The target was an Arf-GAP domain-containing protein from Eumetazoa.

Target sequence: MSSRADKAAKGQKDKHHAILRELVQEPTNKTCAECLAKGPRWSSWSLGVFVCIRCAGIHRNLGVHISKMKSIDLDSWTPEQLQNVLRWGNKRAAEYYECYLPKDFTRPQATHALEAFIRNKYEKKLYIKKDGEPPENPQSKVDRLKNDSREDKEKEKKTTSTASRQRRAEKKVDLSK

Starting binder, the first reference: MYKMNKAILDDGRFDVDALKQEFIDMGAEDPYLFLIIESVLRDPANDKDKVQILKEEWEAANN

Predicted starting complex, target first:
């Protein structure tokens, strides 16, 4: 058999797939983020949602600048992609992207209507909370709250480069868990 | 099983058009589903498990 590197790469792939399989069993991830079909096996790792194969096709048609699709079962995932779906999930994505959907909104079932709904949600962003920000890990949110309380806003944009070093450290800790 | 043989070319690769026709025969009319099928099967590896997984996912999404 080839090398220990090949065996280690296979072991990491199996570990990441096991995490994804557990994640899709959480109650809000058990149904497609778009049409509520049971047992989604596809994910937009860039948006952090789990969707059925029909809605995955619609997402693929949006283009990679809006949604980047992978199969939970058939594709390899990087740590960054896995961390993003761990951060989001269908519940948090709905809280952000569907903030202004009417309470009695009925999800479309026909493919063309689903495509329009999905574009309105992620491309046109018609339902997002316009004053809100996407979910973040707790450390980054603390840093931003400090900046908001200072209000002296425009002069401190050049300090954002230090945030990338902290972001790397947080990512390393999350993966080790 | 012998439907899978008709979708496999003589050199062992998948006939993507024949696989699309199998999904059409199962009632699939969704053009975006075929984007997914093509992307999964573009890999030249002959993997019957991938086709079965895609069929099961399609049936689950349409129930």
């Amino acid at each position: 058999m080839s090398s220990r590197a090949d065996k280690a790469a296979k072991g990491q792939k199996d570990k990441h797939h096991a995490i994804l399989r557990e994640l899709v069993q959480e109650p809000t991830n058990k149904t497609c983020a778009e049409c509520l079909a049971k047992g989604p096996r596809w994910s937009s790792w860039s948006l952090g949602v789990f969707v059925c194969i029909r809605c995955a096709g619609i997402h693929r048609n949006l283009g990679v600048h809006i949604s980047k699709m992978k199969s939970i079962d058939l594709d390899s995932w990087t740590p960054e992609q896995l961390q993003n779906v761990l951060r989001w999930g269908n519940k948090r994505a709905a809280e952000y992207y569907e903030c202004y959907l009417p309470k009695d909104f009925t999800r479309p079932q026909a493919t063309h209507a689903l495509e329009a709904f999905i574009r309105n949600k992620y491309e046109k962003k018609l339902y997002i909370k316009k004053d809100g920000e996407p979910p973040e890990n707790p450390q980054s949110k603390v840093d931003r709250l400090k900046n908001d309380s200072r209000e002296d806003k425009e002069k401190e944009k050049k300090t954002t480069s230090t945030a990338s070093r902290q972001r790397r450290a947080e990512k390393k800790v999350d993966l080790s868990k | 099983m012998y439907k899978m043989n008709k979708a496999i070319l003589d050199d062992g690769r998948f006939d993507v058009d024949a696989l699309k026709q199998e999904f059409i025969d199962m009632g699939a009319e969704d053009p975006y589903l075929f984007l997914i099928i093509e992307s999964v099967l573009r890999d030249p590896a002959n993997d019957k498990d991938k086709v079965q997984i895609l069929k099961e996912e399609w049936e689950a999404a349409n129930n």

All structures and changes in binding were predicted by a model, and none was measured experimentally.

The first mutant was Y32E+I36L+I53L. Binder loop residue Y32 had lain against target G57, I58, N61 and T111 and hydrogen-bonded to E115. In helix 2, I36 had touched target W42, I53, A56, G57 and R60, while the binder's own I53, in helix 3, had met target L74. The model rated the mutant less likely to bind and could not place it reliably. Lost nonpolar packing was a plausible cause, though no single substitution could be blamed.

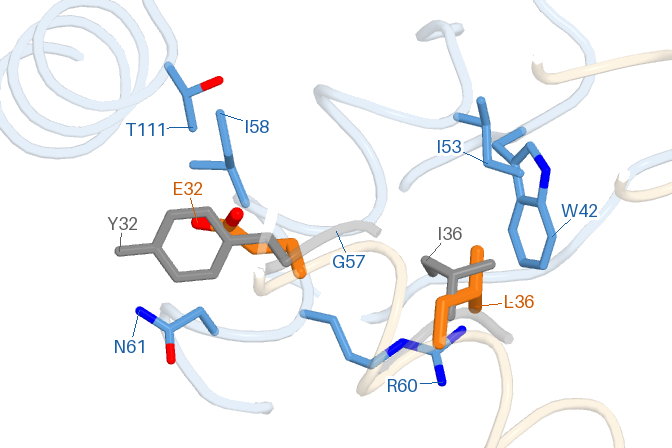
Y32E and I36L overlaid on the reference pose near target W42, I53 and N61, with old side chains gray, new ones orange and target residues blue. Each close-up shows one of several predicted models, with close polar atoms joined by dashes; a bond that most other predictions lack is treated as absent in the text.

Y32K+V40T+A61E changed the same tyrosine along with V40, which had touched target W42 and L74, and A61, which had touched target C52 and R54. Predicted binding became less likely, with no dependable pose. All three substitutions added polarity at packing sites, which may have been costly.

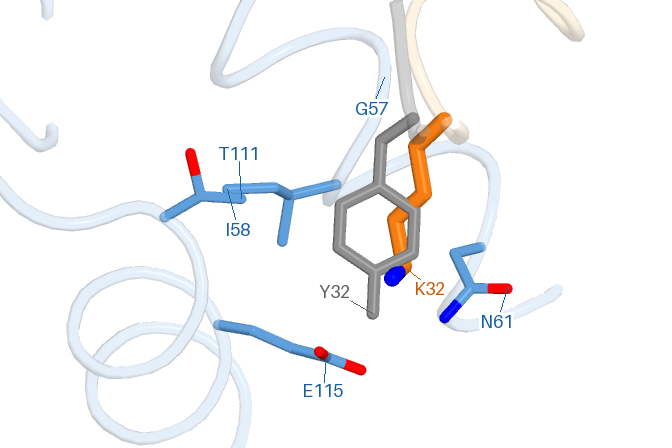
Y32K overlaid on the reference pose beside target I58, N61 and E115.

E56K reversed a charge in helix 3, at a position without lasting target contacts. By the model, binding was about as likely as before, and the reference stayed. K56 found no partner either, although binder D30 lost its salt bridge to target R54 and its hydrogen bond to T111.

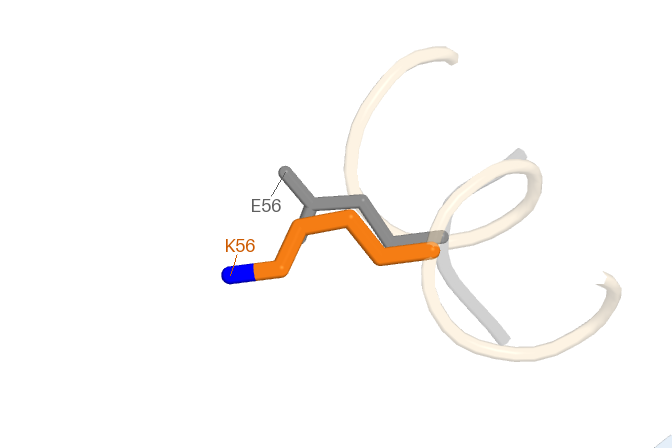
E56K, with no target residue near enough to draw.

In Y32D+S39M+E57F, the tyrosine was replaced together with two other hydrogen-bonding residues: S39 had bonded to target R60, and E57 to target W42 while resting against R41 and I53. This mutant was less likely to bind in the model. Its placement was uncertain, so the loss of the ring could not be weighed against that of the polar contacts.

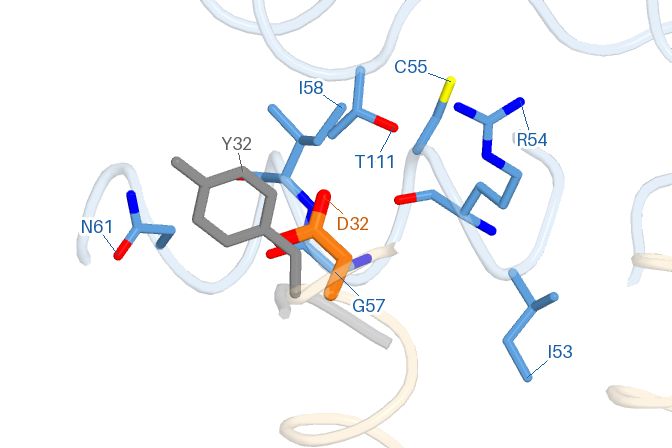
Y32D overlaid on the reference pose near target R54, I58 and N61.

D30N neutralized the loop aspartate that had paired with target R54 and hydrogen-bonded to T111. The model judged binding less likely and gave no trustworthy arrangement. Asparagine has nearly the same shape, suggesting that the charge helped this version of the loop.

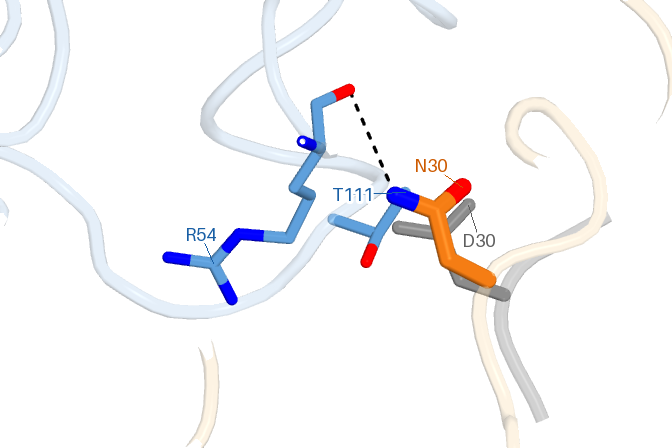
D30N beside target R54 and T111.

Y32L+E57W+A61S altered the binder's contacts around target N61, W42 and C52, respectively. It came out less likely to bind, with no clear modelled pose. Leucine could not supply the tyrosine's hydroxyl and tryptophan may have been too bulky, but neither effect was isolated.

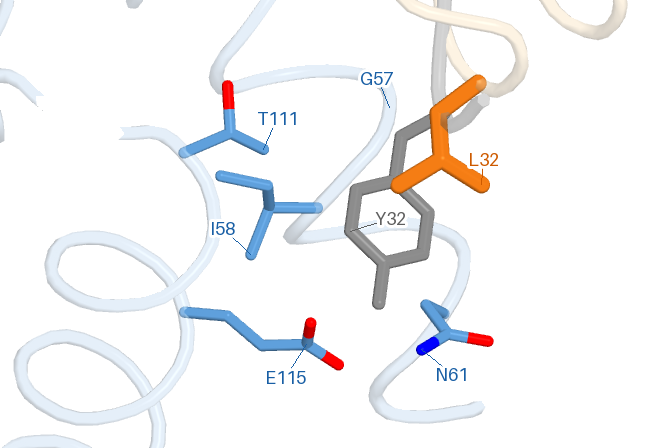
Y32L among target I58, N61, T111 and E115.

Y32K+L35K+K55E combined a change at the tyrosine with two at helical positions that had no persistent target contact. Binding was computed to be less likely. The new contacts were unresolved, leaving each substitution's share open.

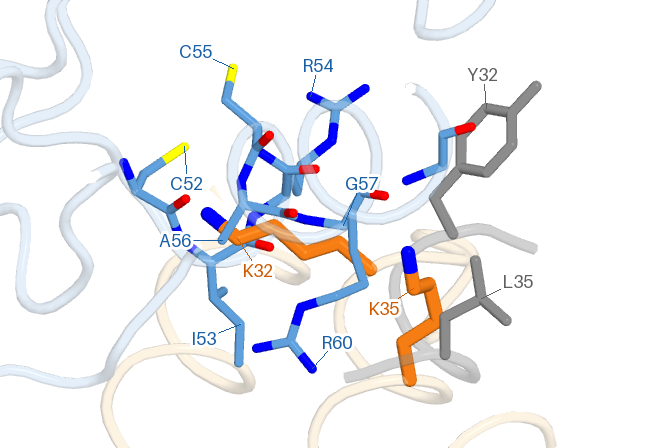
Y32K and L35K overlaid on the reference pose near target I53, G57 and R60.

Y32K was then made alone, replacing the ring that had covered target G57 and I58. This was enough to make binding less likely in the model and leave the pose undefined. Lysine could in principle pair with target E115, so the site probably needed a broad aromatic face more than an opposite charge.

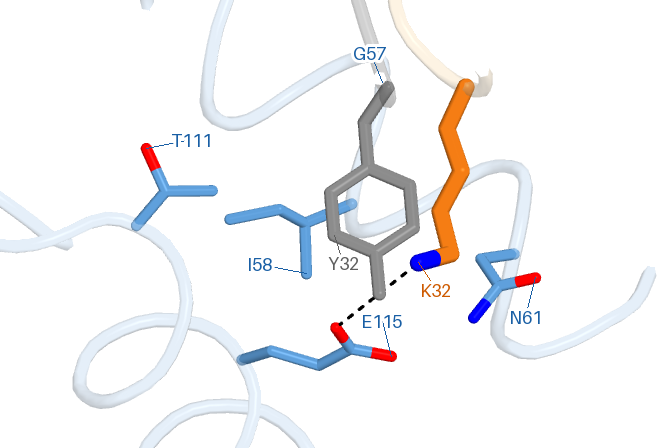
Y32K with target G57, I58, N61 and E115.

Y32L+K50M+W58Y replaced the tyrosine and two helix 3 residues, K50 and W58, which had only grazed target L74 and I53, respectively. The prediction was a mutant less likely to bind, without a settled position. Leucine may have been a poor stand-in for the ring, though the other substitutions could have contributed.

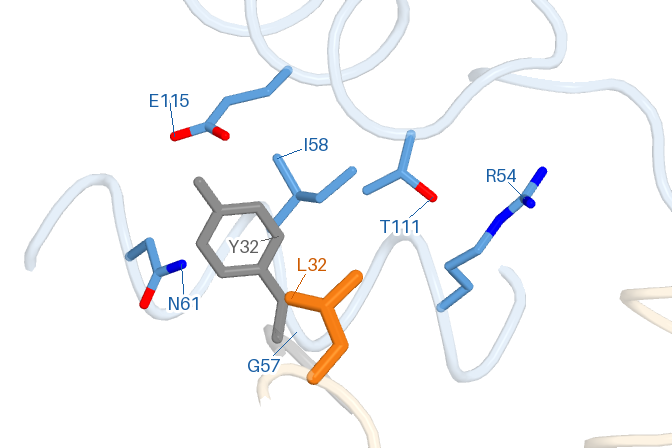
Y32L near target R54, I58, N61 and E115.

D30Y put an aromatic ring in place of the carboxylate that had engaged target R54 and T111. Modelled binding grew less likely, and no contacts could be assigned. As with D30N, the loop presumably gave up a salt bridge and received nothing in return.

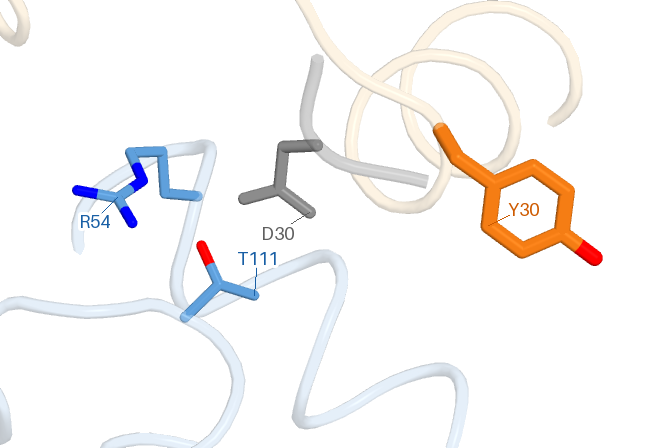
D30Y overlaid on the reference pose beside target R54 and T111.

I36W enlarged the helix 2 residue nestled among target W42, I53, A56, G57 and R60. The model found it less likely to bind and did not settle on a pose. Tryptophan was probably too large for this close-fitting spot. The starting binder remained the reference.

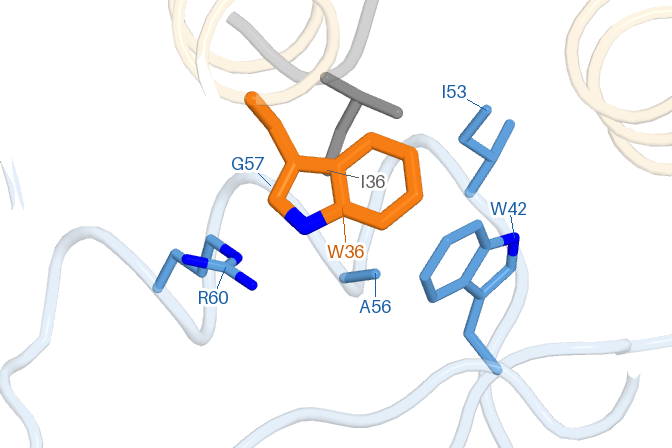
I36W among target W42, I53, A56, G57 and R60.

E57Q removed the charge from a helix 3 residue that had touched target R41 and I53 and hydrogen-bonded to W42, close to the acidic D73. The mutant was more likely to bind, by the model, and became the reference. Q57 kept those contacts and added a hydrogen bond to target D73. The amide probably relieved repulsion between the two carboxylates.

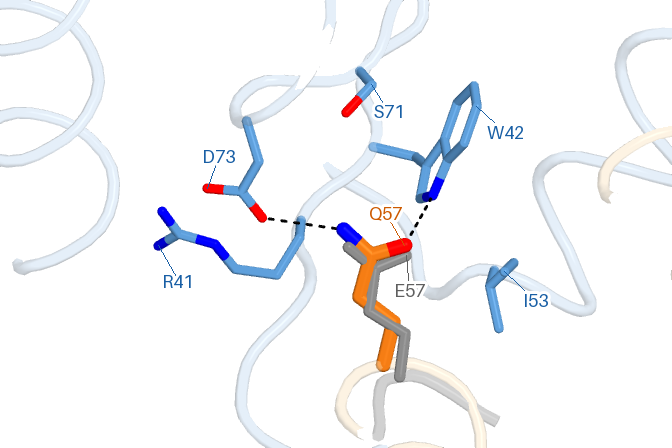
E57Q with target R41, W42, I53 and D73.

On that background, I36E+A60R+A61P changed the isoleucine beside target W42 and two alanines: A60 had brushed target K38, and A61 had touched target C52. Predicted binding was far less likely, and the binder had no reliable placement. A charge on a nonpolar patch and a proline in a helix were both plausible causes.

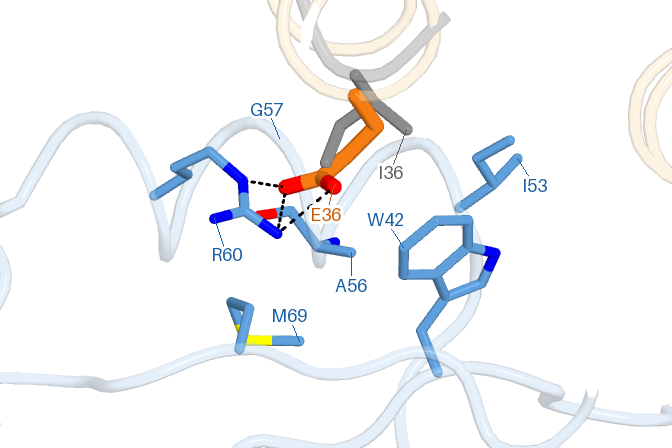
I36E among target W42, I53, R60 and M69.

Q57N shortened the amide side chain that had hydrogen-bonded to target W42 and D73. The model rated this mutant more likely to bind, and it was carried forward. N57 retained the W42 bond and the packing against target R41 and I53. Its bond to D73 was gone, but binder K48 now bonded to that residue's backbone. Neutrality thus seemed to matter more than the direct bond, and the shorter side chain may have allowed a better fit.

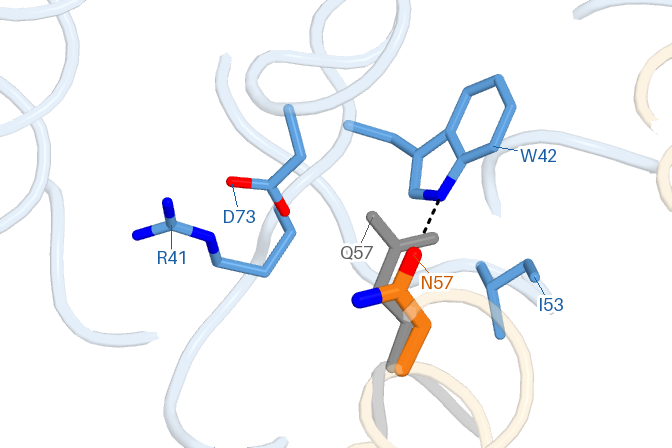
Q57N near target R41, W42 and D73, with the earlier binder overlaid on the new pose.

E38W replaced a helix 2 glutamate that had no regular partner on the target. Binding became less likely by the model, so the reference was kept. W38 made no lasting contact either. Elsewhere, binder W58 gained packing against target I53, binder D43 no longer sat near the like-charged target D75, and the K48 hydrogen bond disappeared. These mixed changes did not clearly explain the result.

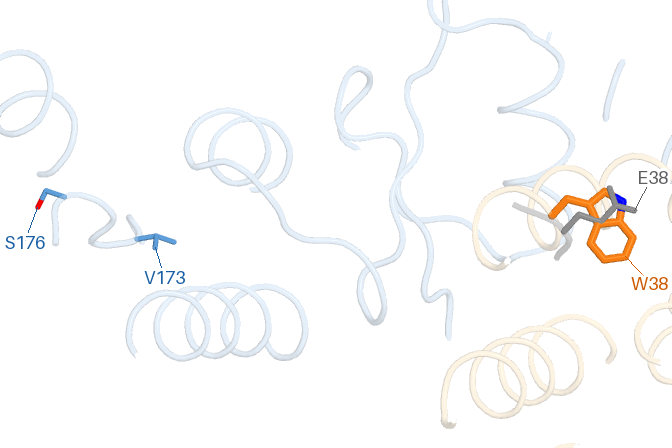
E38W with target V173 and S176.

D30T+P31K+D47R exchanged the aspartate that had held target R54 and T111, plus a loop proline and a helix 3 aspartate that had both lacked stable contacts. This mutant was computed to be more likely to bind and became the reference. K31 formed a salt bridge with target E115, while T30 and R47 had no consistent partners. The binder also shifted: L35 took over target W42 and A56 from I36, F34 met target R60, and L33 left target I53. The new bridge and repacking may have outweighed the loss of D30, but none of these substitutions was tested alone.

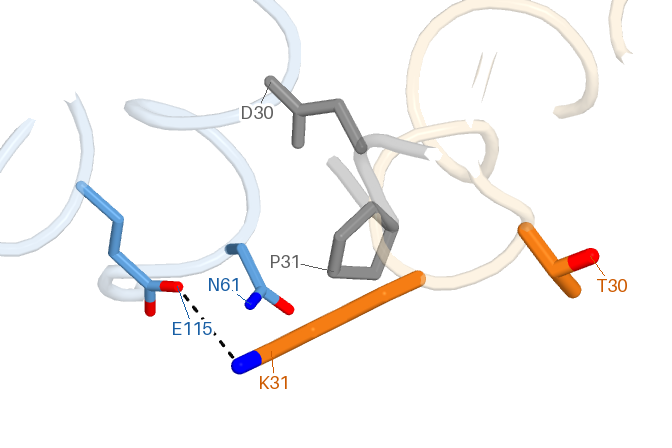
D30T and P31K near target N61 and E115, with the earlier binder overlaid on the new pose.

K31H+L54I+A61M altered the lysine paired with target E115, the leucine set against target W42, I53 and L74, and the alanine beside target C52. The model judged it far less likely to bind and could not position it with any certainty. Mostly neutral histidine probably weakened the salt bridge, while β-branched isoleucine or the larger methionine may have disturbed helix 3 packing.

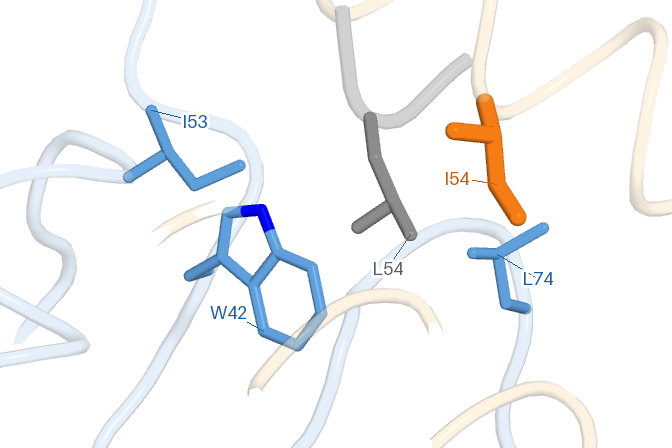
L54I against target W42, I53 and L74.

The best design overall carried D30T+P31K+D47R+E57N. By the model, it had a well-defined interface and was far more likely to bind than the starting binder.

Final sequence: MYKMNKAILDDGRFDVDALKQEFIDMGAETKYLFLIIESVLRDPANRKDKVQILKENWEAANN

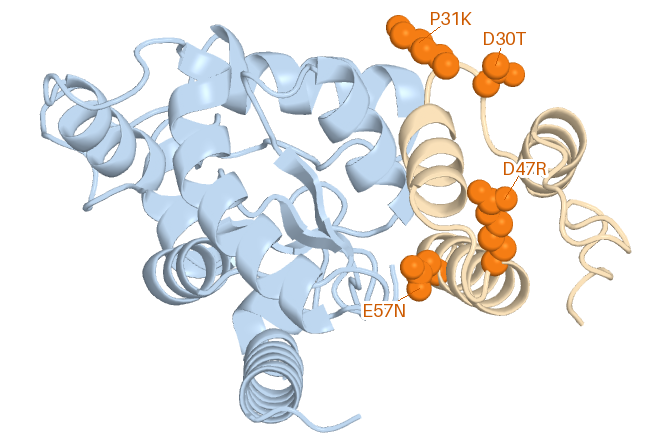
The final complex, with the target pale blue, the binder pale orange and the substituted side chains as orange spheres.

The predictions favored a binder that covered target W42, I53, A56 and L74 with nonpolar side chains, supplied in the final design by L35, I36, I53, L54 and W58. They favored tyrosine at binder position 32, lying across target G57, I58 and N61 and bonding to E115, and a neutral amide at 57, preferably asparagine, bonding to target W42. Around this core, binder K31, E38 and R42 formed salt bridges with target E115, R60 and D75, respectively. The model disfavored replacing Y32, placing tryptophan at 36 or 38, and keeping an acid at 57 near target D73. Giving up D30 was favored only in the combination that also brought K31 and R47, and mutants that put charges into packing positions were consistently predicted less likely to bind.